# Reading a nanobody interface on CutA

A glutamine on a helix of the divalent-cation tolerance protein CutA offers a binder both an amide for hydrogen bonding and a short carbon chain to lean on. Hydrophobic and basic residues lie nearby. CutA is our target, and the binder is a nanobody.

Target sequence: MKYIYVYVTVLSNKDAESITEHILKGRIAACVNCFPVKSTYLWKGKIEKANEYVLLIKTIEQLFPQLERKIKKMHPYKIPCITKINVKPNDEYATWILKEIGSS

Starting nanobody: QVQLVESGGGLVQAGGSLRLSCAASGIIISGDTMAWYRQDPGKQRALVARIFIEGFALYDDSVKGRFTISRDNAKNTVHLQMNSLKPEDTAVYYCNAIDDWTTDEYWGQGTQVTVSS

This is the structural model for those sequences.
């Protein structure tokens, strides 16, 4: 089984909470960590700054296509950051992730 | 109005097979996550198998290699093929759907499976 964390940035806490609720209720992720971040990025040749939130979503690789589609539909940005990170959790945590996606 | 109707339960001897069916109306299951749950006498419902929209399936460890979840999008039906049945598989089996967009959850009324020694 291949495990992933998915890194998503959103502008508002309301969007973070809505996305988190939908992906957990949909059983396409086991856990979401949410934390504030200061973003600095290039936009149209200028340095821009924003206060954003990161969602760190814990799931399995097979669910990334469904997860990406759902986040794209819910995300207010034209070009949302949705980044898959291949991970190897400790065995007990990995078992828990799979159990929560496959169980209630 | 969404309805999930299970069928195919019954009495079977250990080592036998059953095929459960869940006919859906009021939703199109190709767009949903579908599952089978079981409820043992005196216990809470537990997941048996789940099939995701892309066709990926997860199984409880106790049924891996014996049970297969599948969907027939043309008939708007999800199935559970139950092979090598054991007395421990005796339970009421419920069909479950989670709408991908709304996350609304739907349940069937259940079908009894009884496996005799």

All structures here are models, so every effect on binding is a prediction, not a measurement. Numbering is sequential along each chain. Substitutions are always in the binder, and each design is compared with its parent, the best design so far.

## 1. W101M/T103V

In CDR3, Trp101 rests on target Lys73, and Thr103 on target His22 and Lys25. The pair is predicted to boost binding and is carried forward. Met101 only grazes CutA, while Val103 keeps the threonine's partners. Trading a hydroxyl for a methyl may suit the histidine ring and lysine carbons.

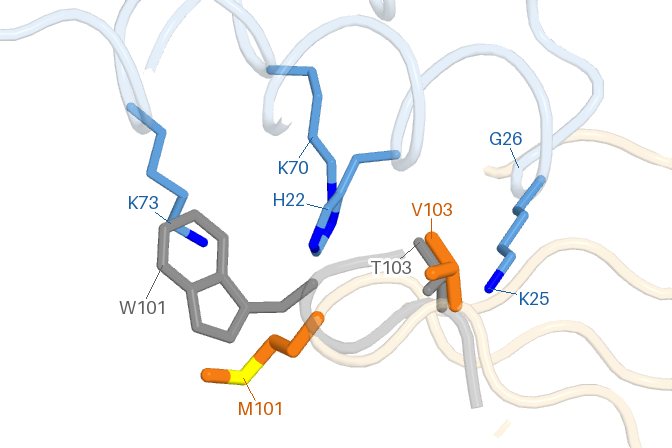
T103V and W101M near target His22, Lys25, Lys70 and Lys73, with old side chains gray, new ones orange and target residues blue. Only one of the repeated predictions is pictured each time, with dashes for its possible hydrogen bonds; a bond that most other predictions lack is treated as absent in the text.

## 2. F52V/T102H

Phe52 in CDR2 lies against target Ile28, Leu63 and Ile101; Thr102 in CDR3 just brushes target His22. Predicted binding diminishes sharply, and the parent stays. No reliable bound arrangement emerges. Valine may be too short to cover this hydrophobic patch, though the histidine could also contribute.

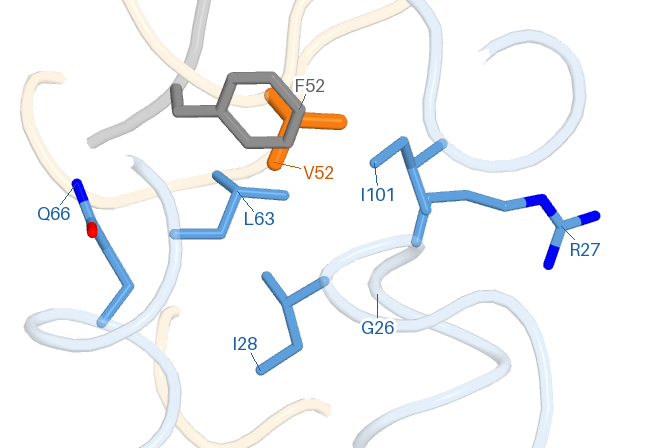
F52V near target Ile28, Leu63 and Ile101.

## 3. I29V/I53L/E54Y

Ile29 in CDR1 has no steady partner. In CDR2, Ile53 touches target Gln66, the helix glutamine, and Glu54 forms a salt bridge with target Arg69. Together the substitutions are predicted to boost binding, making this the new parent.

Leu53 adds a backbone hydrogen bond to Gln66, and Tyr54 lies over target Pro65 and Gln66. Binder Thr33 also bonds to Gln66, while binder Asp100 shifts its salt bridge from target Lys70 to Arg69. A closer fit around the glutamine plausibly explains the gain.

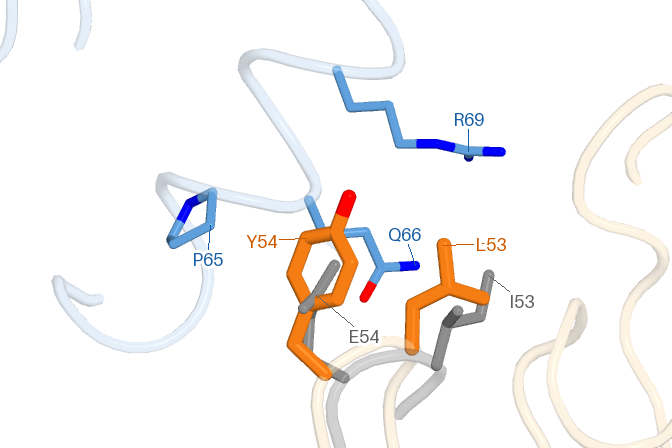
E54Y and I53L beside target Pro65, Gln66 and Arg69.

## 4. L58V/D100L

Leu58 in CDR2 contacts target Leu98 and Ile101. Asp100 in CDR3 pairs with target Arg69 and makes a backbone hydrogen bond to target Lys70. This design is predicted to diminish binding greatly and is dropped. The models cannot place it confidently. Shortening a hydrophobic contact and removing an acid beside basic residues could each be costly.

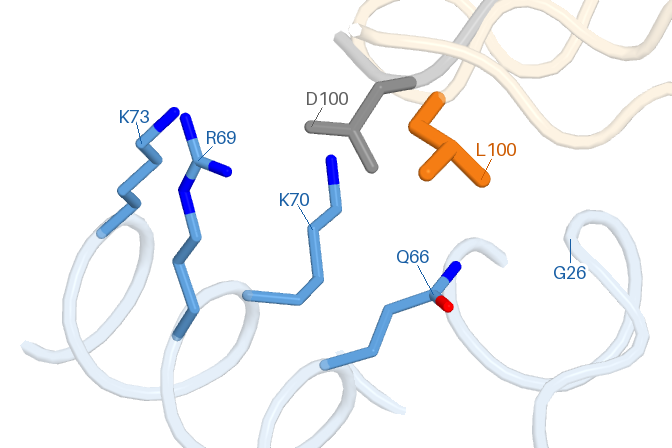
D100L near target Gln66, Arg69, Lys70 and Lys73.

## 5. R50A/I98L/D100E

Arg50 in CDR2 hydrogen-bonds to the backbone of target Ile101 and Gly102, despite sitting against the like-charged target Arg27. In CDR3, Ile98 touches target Gly26, and Asp100 pairs with Arg69. Modeled binding diminishes steeply, so the parent stands.

Ala50 has no steady contact, Glu100 lacks the salt bridge, and the new leucine still meets Gly26. Any relief of charge repulsion seems outweighed by the lost interactions.

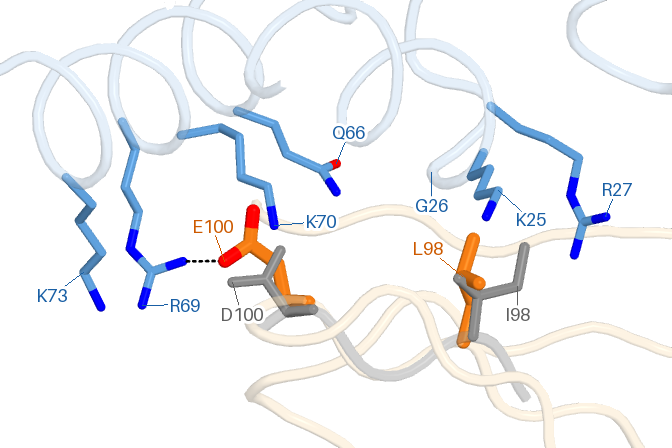
D100E and I98L near target Gly26, Arg69 and Lys70.

## 6. L53H/L58Y

Leu53 sits on target Gln66, and Leu58 on target Leu98 and Ile101. The prediction is much diminished binding, and neither substitution is kept. His53 actually adds a hydrogen bond to target Arg69, but Tyr58 trades Ile101 for Gly102, and binder Arg50 loses its bond to Ile101. The larger tyrosine may disturb this end of the site.

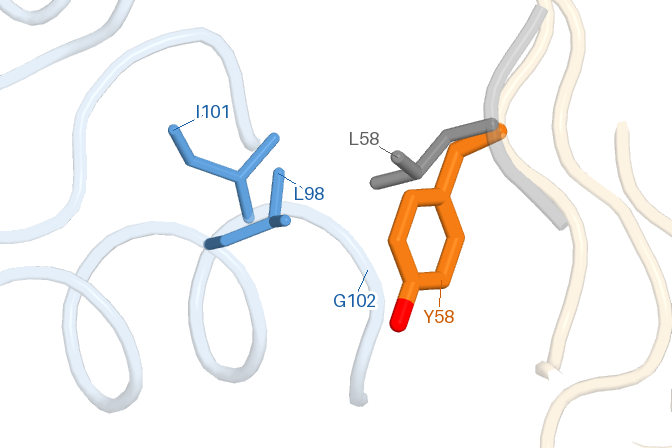
L58Y beside target Leu98, Ile101 and Gly102.

## 7. R50F/F52M

Arg50 bonds to the target's backbone, while Phe52 covers the patch around target Leu63. Replacing both is predicted to diminish binding severely, and the parent remains. No dependable complex is modeled. Phenylalanine cannot donate the arginine's hydrogen bonds, and flexible methionine may substitute poorly for a ring.

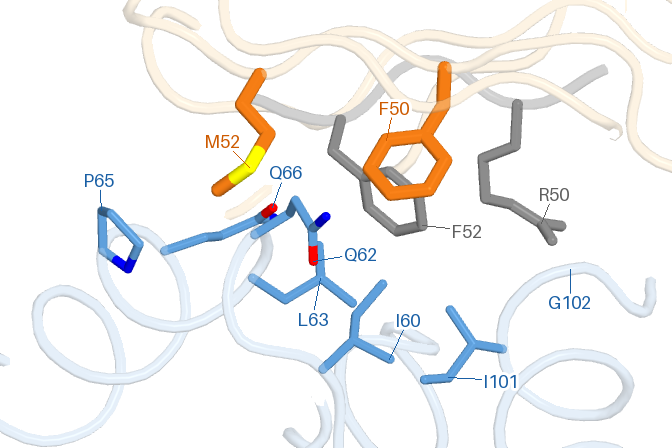
F52M and R50F near target Leu63, Gln66, Ile101 and Gly102.

## 8. Y54E/V103T

Tyr54 covers target Pro65 and Gln66; Val103 meets target His22 and Lys25. Restoring the starting residues is predicted to diminish binding, so we keep the parent. Glu54 regains Arg69, but binder Asp100 returns to Lys70 and binder Thr33 lets go of Gln66. Thr103 keeps the same partners. At least one of Tyr54 and Val103 therefore appears preferable to its predecessor.

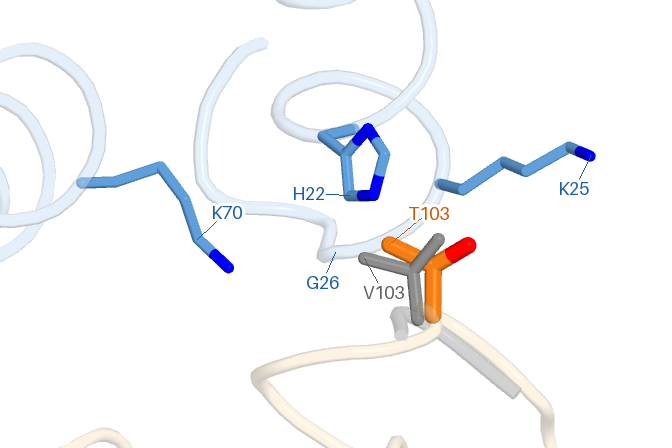
V103T beside target His22 and Lys25.

## 9. T33R/D100E

Thr33 in CDR1 hydrogen-bonds to target Gln66, and Asp100 pairs with target Arg69. Computed binding is heavily diminished, and the design is set aside. Yet Arg33 bonds to the backbone of target Gly26, and Glu100 pairs with both Arg69 and Lys73. Binder Arg50 again loses its bond to target Ile101, so the longer side chains may be shifting the fit.

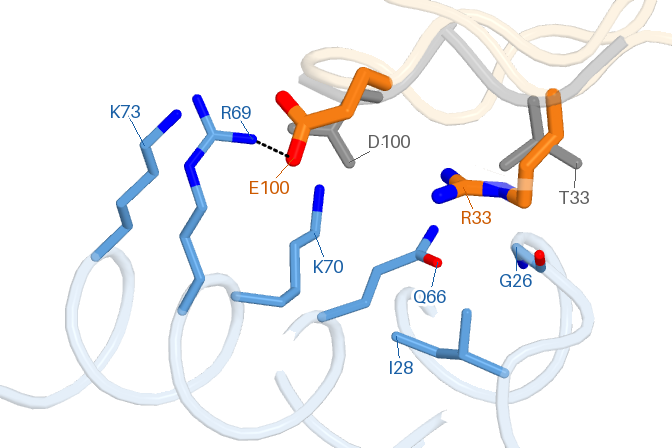
D100E and T33R near target Gly26, Gln66, Arg69 and Lys73.

## 10. I28T/Y54D

The binder's Ile28, in CDR1, has no steady contact, whereas Tyr54 rests on target Pro65 and Gln66. Predicted binding is essentially unchanged, and the parent is retained. Neither new residue holds the target, and binder Thr33 and Leu53 lose their hydrogen bonds to Gln66. Binder Asp100 gains a salt bridge to Lys70, which may compensate. The tyrosine seems dispensable here.

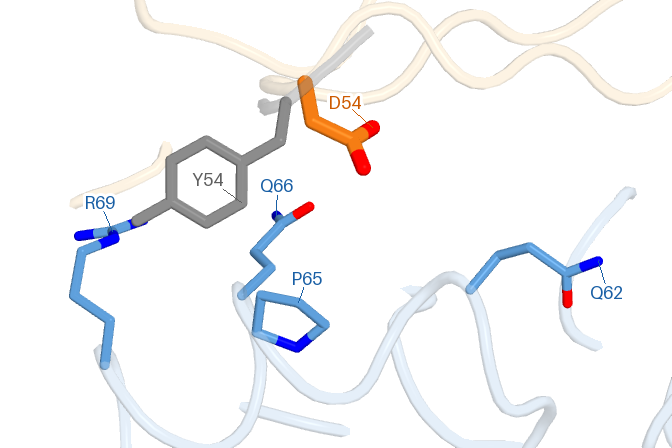
Y54D near target Pro65, Gln66 and Arg69.

## 11. D100S/V103W

Asp100 engages target Arg69 and Lys70, and Val103 lies against target His22 and Lys25. These substitutions are predicted to diminish binding drastically and are discarded. The nanobody's placement becomes uncertain. Serine gives up the negative charge, and tryptophan may be too bulky for the valine's spot.

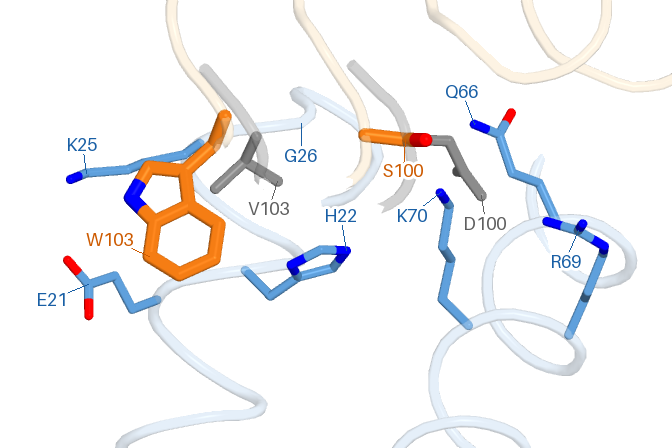
V103W and D100S near target His22, Lys25, Arg69 and Lys70.

## 12. D32S/F52W

Asp32 in CDR1 has no steady partner; Phe52 touches target Ile28, Leu63 and Ile101. The models predict a boost in binding, and this becomes the parent.

Trp52 keeps Leu63 and Ile101, reaches Gln66 and hydrogen-bonds to the backbone of target Arg27. Binder Asp100 exchanges its Arg69 salt bridge for a hydrogen bond to Gln66. A broad ring with an NH donor likely suits this patch, although Ser32, still out of contact, could help indirectly.

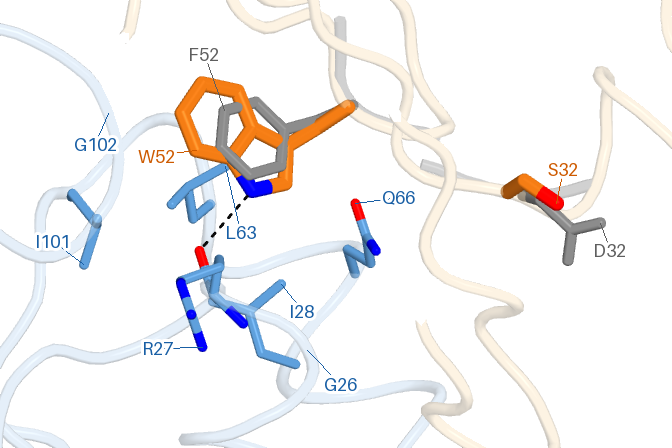
F52W and D32S with target Arg27, Leu63, Gln66 and Ile101.

## 13. W52L/Y54D/F56L

These CDR2 aromatics span the site: Trp52 from target Arg27 to Ile101, Tyr54 on Pro65 and Gln66, and Phe56 on Ile60, Gln62 and Leu63. Their replacement is predicted to diminish binding profoundly; the parent stays.

Leu52 retains only Leu63, Leu56 only Gln62, and Asp54 scarcely reaches Pro65. Since design 10 tolerates Asp54, the lost rings at 52 and 56 are the likelier cause.

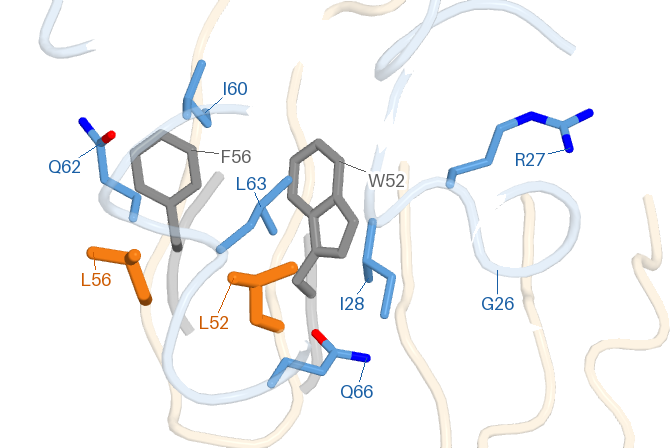
W52L and F56L near target Arg27, Ile60, Gln62 and Leu63.

## 14. I28A/W52Y/Y54E

Binder Ile28 has no steady contact, Trp52 bonds to target Arg27 while covering the hydrophobic patch, and Tyr54 lies on target Pro65 and Gln66. Predicted binding diminishes, leaving the parent in place. Tyr52 preserves the hydrogen bond but misses target Ile101, and Glu54 pairs with Arg69. Reduced coverage may contribute, as may the glutamate.

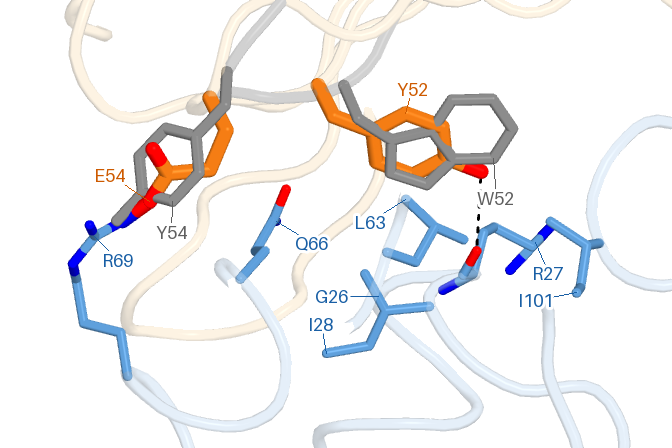
W52Y and Y54E near target Arg27, Gln66, Arg69 and Ile101.

## 15. W52F/Y54E

Again the starting point is Trp52 bonded to target Arg27 and Tyr54 over target Pro65 and Gln66. This pair is predicted to diminish binding and is not adopted. Phe52 covers target Ile28, Leu63 and Ile101 but cannot make the hydrogen bond. Glu54 keeps the tyrosine's partners and adds the Arg69 salt bridge, apparently without making up the difference.

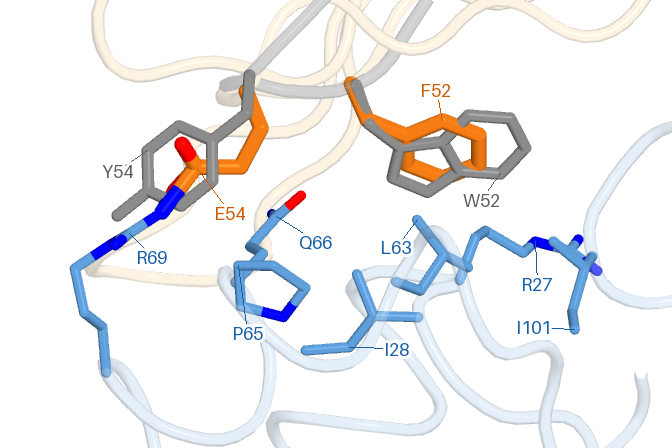
W52F and Y54E near target Arg27, Leu63, Pro65 and Arg69.

## 16. L53H/F56N

Leu53 holds target Gln66, and Phe56 covers target Ile60, Gln62 and Leu63. Binding is predicted to diminish sharply, and the parent is kept. The models settle on no trustworthy complex. Small, polar asparagine probably suits this largely hydrophobic surface poorly, though His53 also appears in the weak design 6.

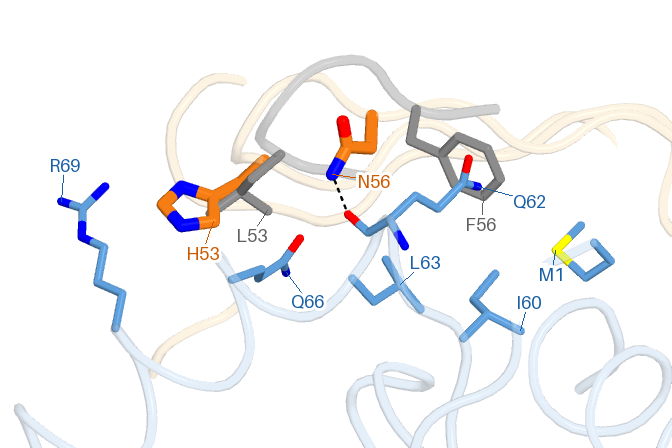
F56N and L53H near target Ile60, Gln62, Leu63 and Gln66.

## What the predictions favor on CutA

Design 12 is the best overall, with a confidently modeled interface and predicted binding far above the start. It carries I29V/D32S/F52W/I53L/E54Y/W101M/T103V.

Final nanobody: QVQLVESGGGLVQAGGSLRLSCAASGIIVSGSTMAWYRQDPGKQRALVARIWLYGFALYDDSVKGRFTISRDNAKNTVHLQMNSLKPEDTAVYYCNAIDDMTVDEYWGQGTQVTVSS

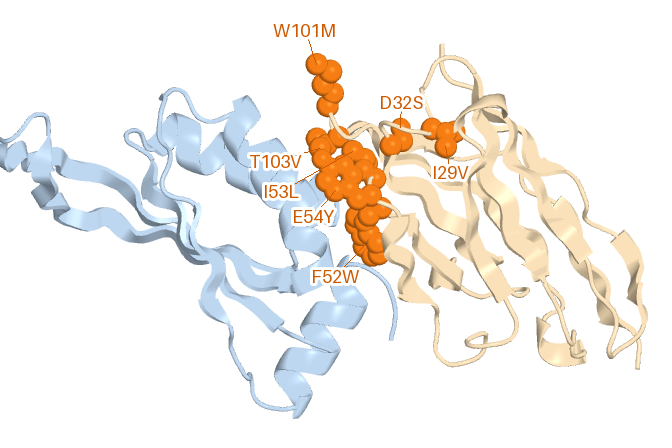
The final complex, with CutA pale blue, the nanobody pale orange and side chains that differ from the start as orange spheres.

Because substitutions came in groups, individual preferences remain inferences. The predictions favor an aromatic CDR2: tryptophan at 52, covering target Leu63 and Ile101 while bonding to the Arg27 backbone, and phenylalanine at 56 over target Ile60, Gln62 and Leu63. Around target Gln66 they favor binder Leu53, Asp100 and, less strictly, Tyr54. They also favor keeping binder Arg50 for its bond to the target backbone, leucine at 58, and compact valine at 103 against target His22 and Lys25.

Avoid nonaromatic residues at binder positions 52 and 56, histidine at 53, and replacements for Arg50, Leu58 or Asp100: every design with such a change has much diminished predicted binding. Extra salt bridges are no guarantee of improvement on this basic surface.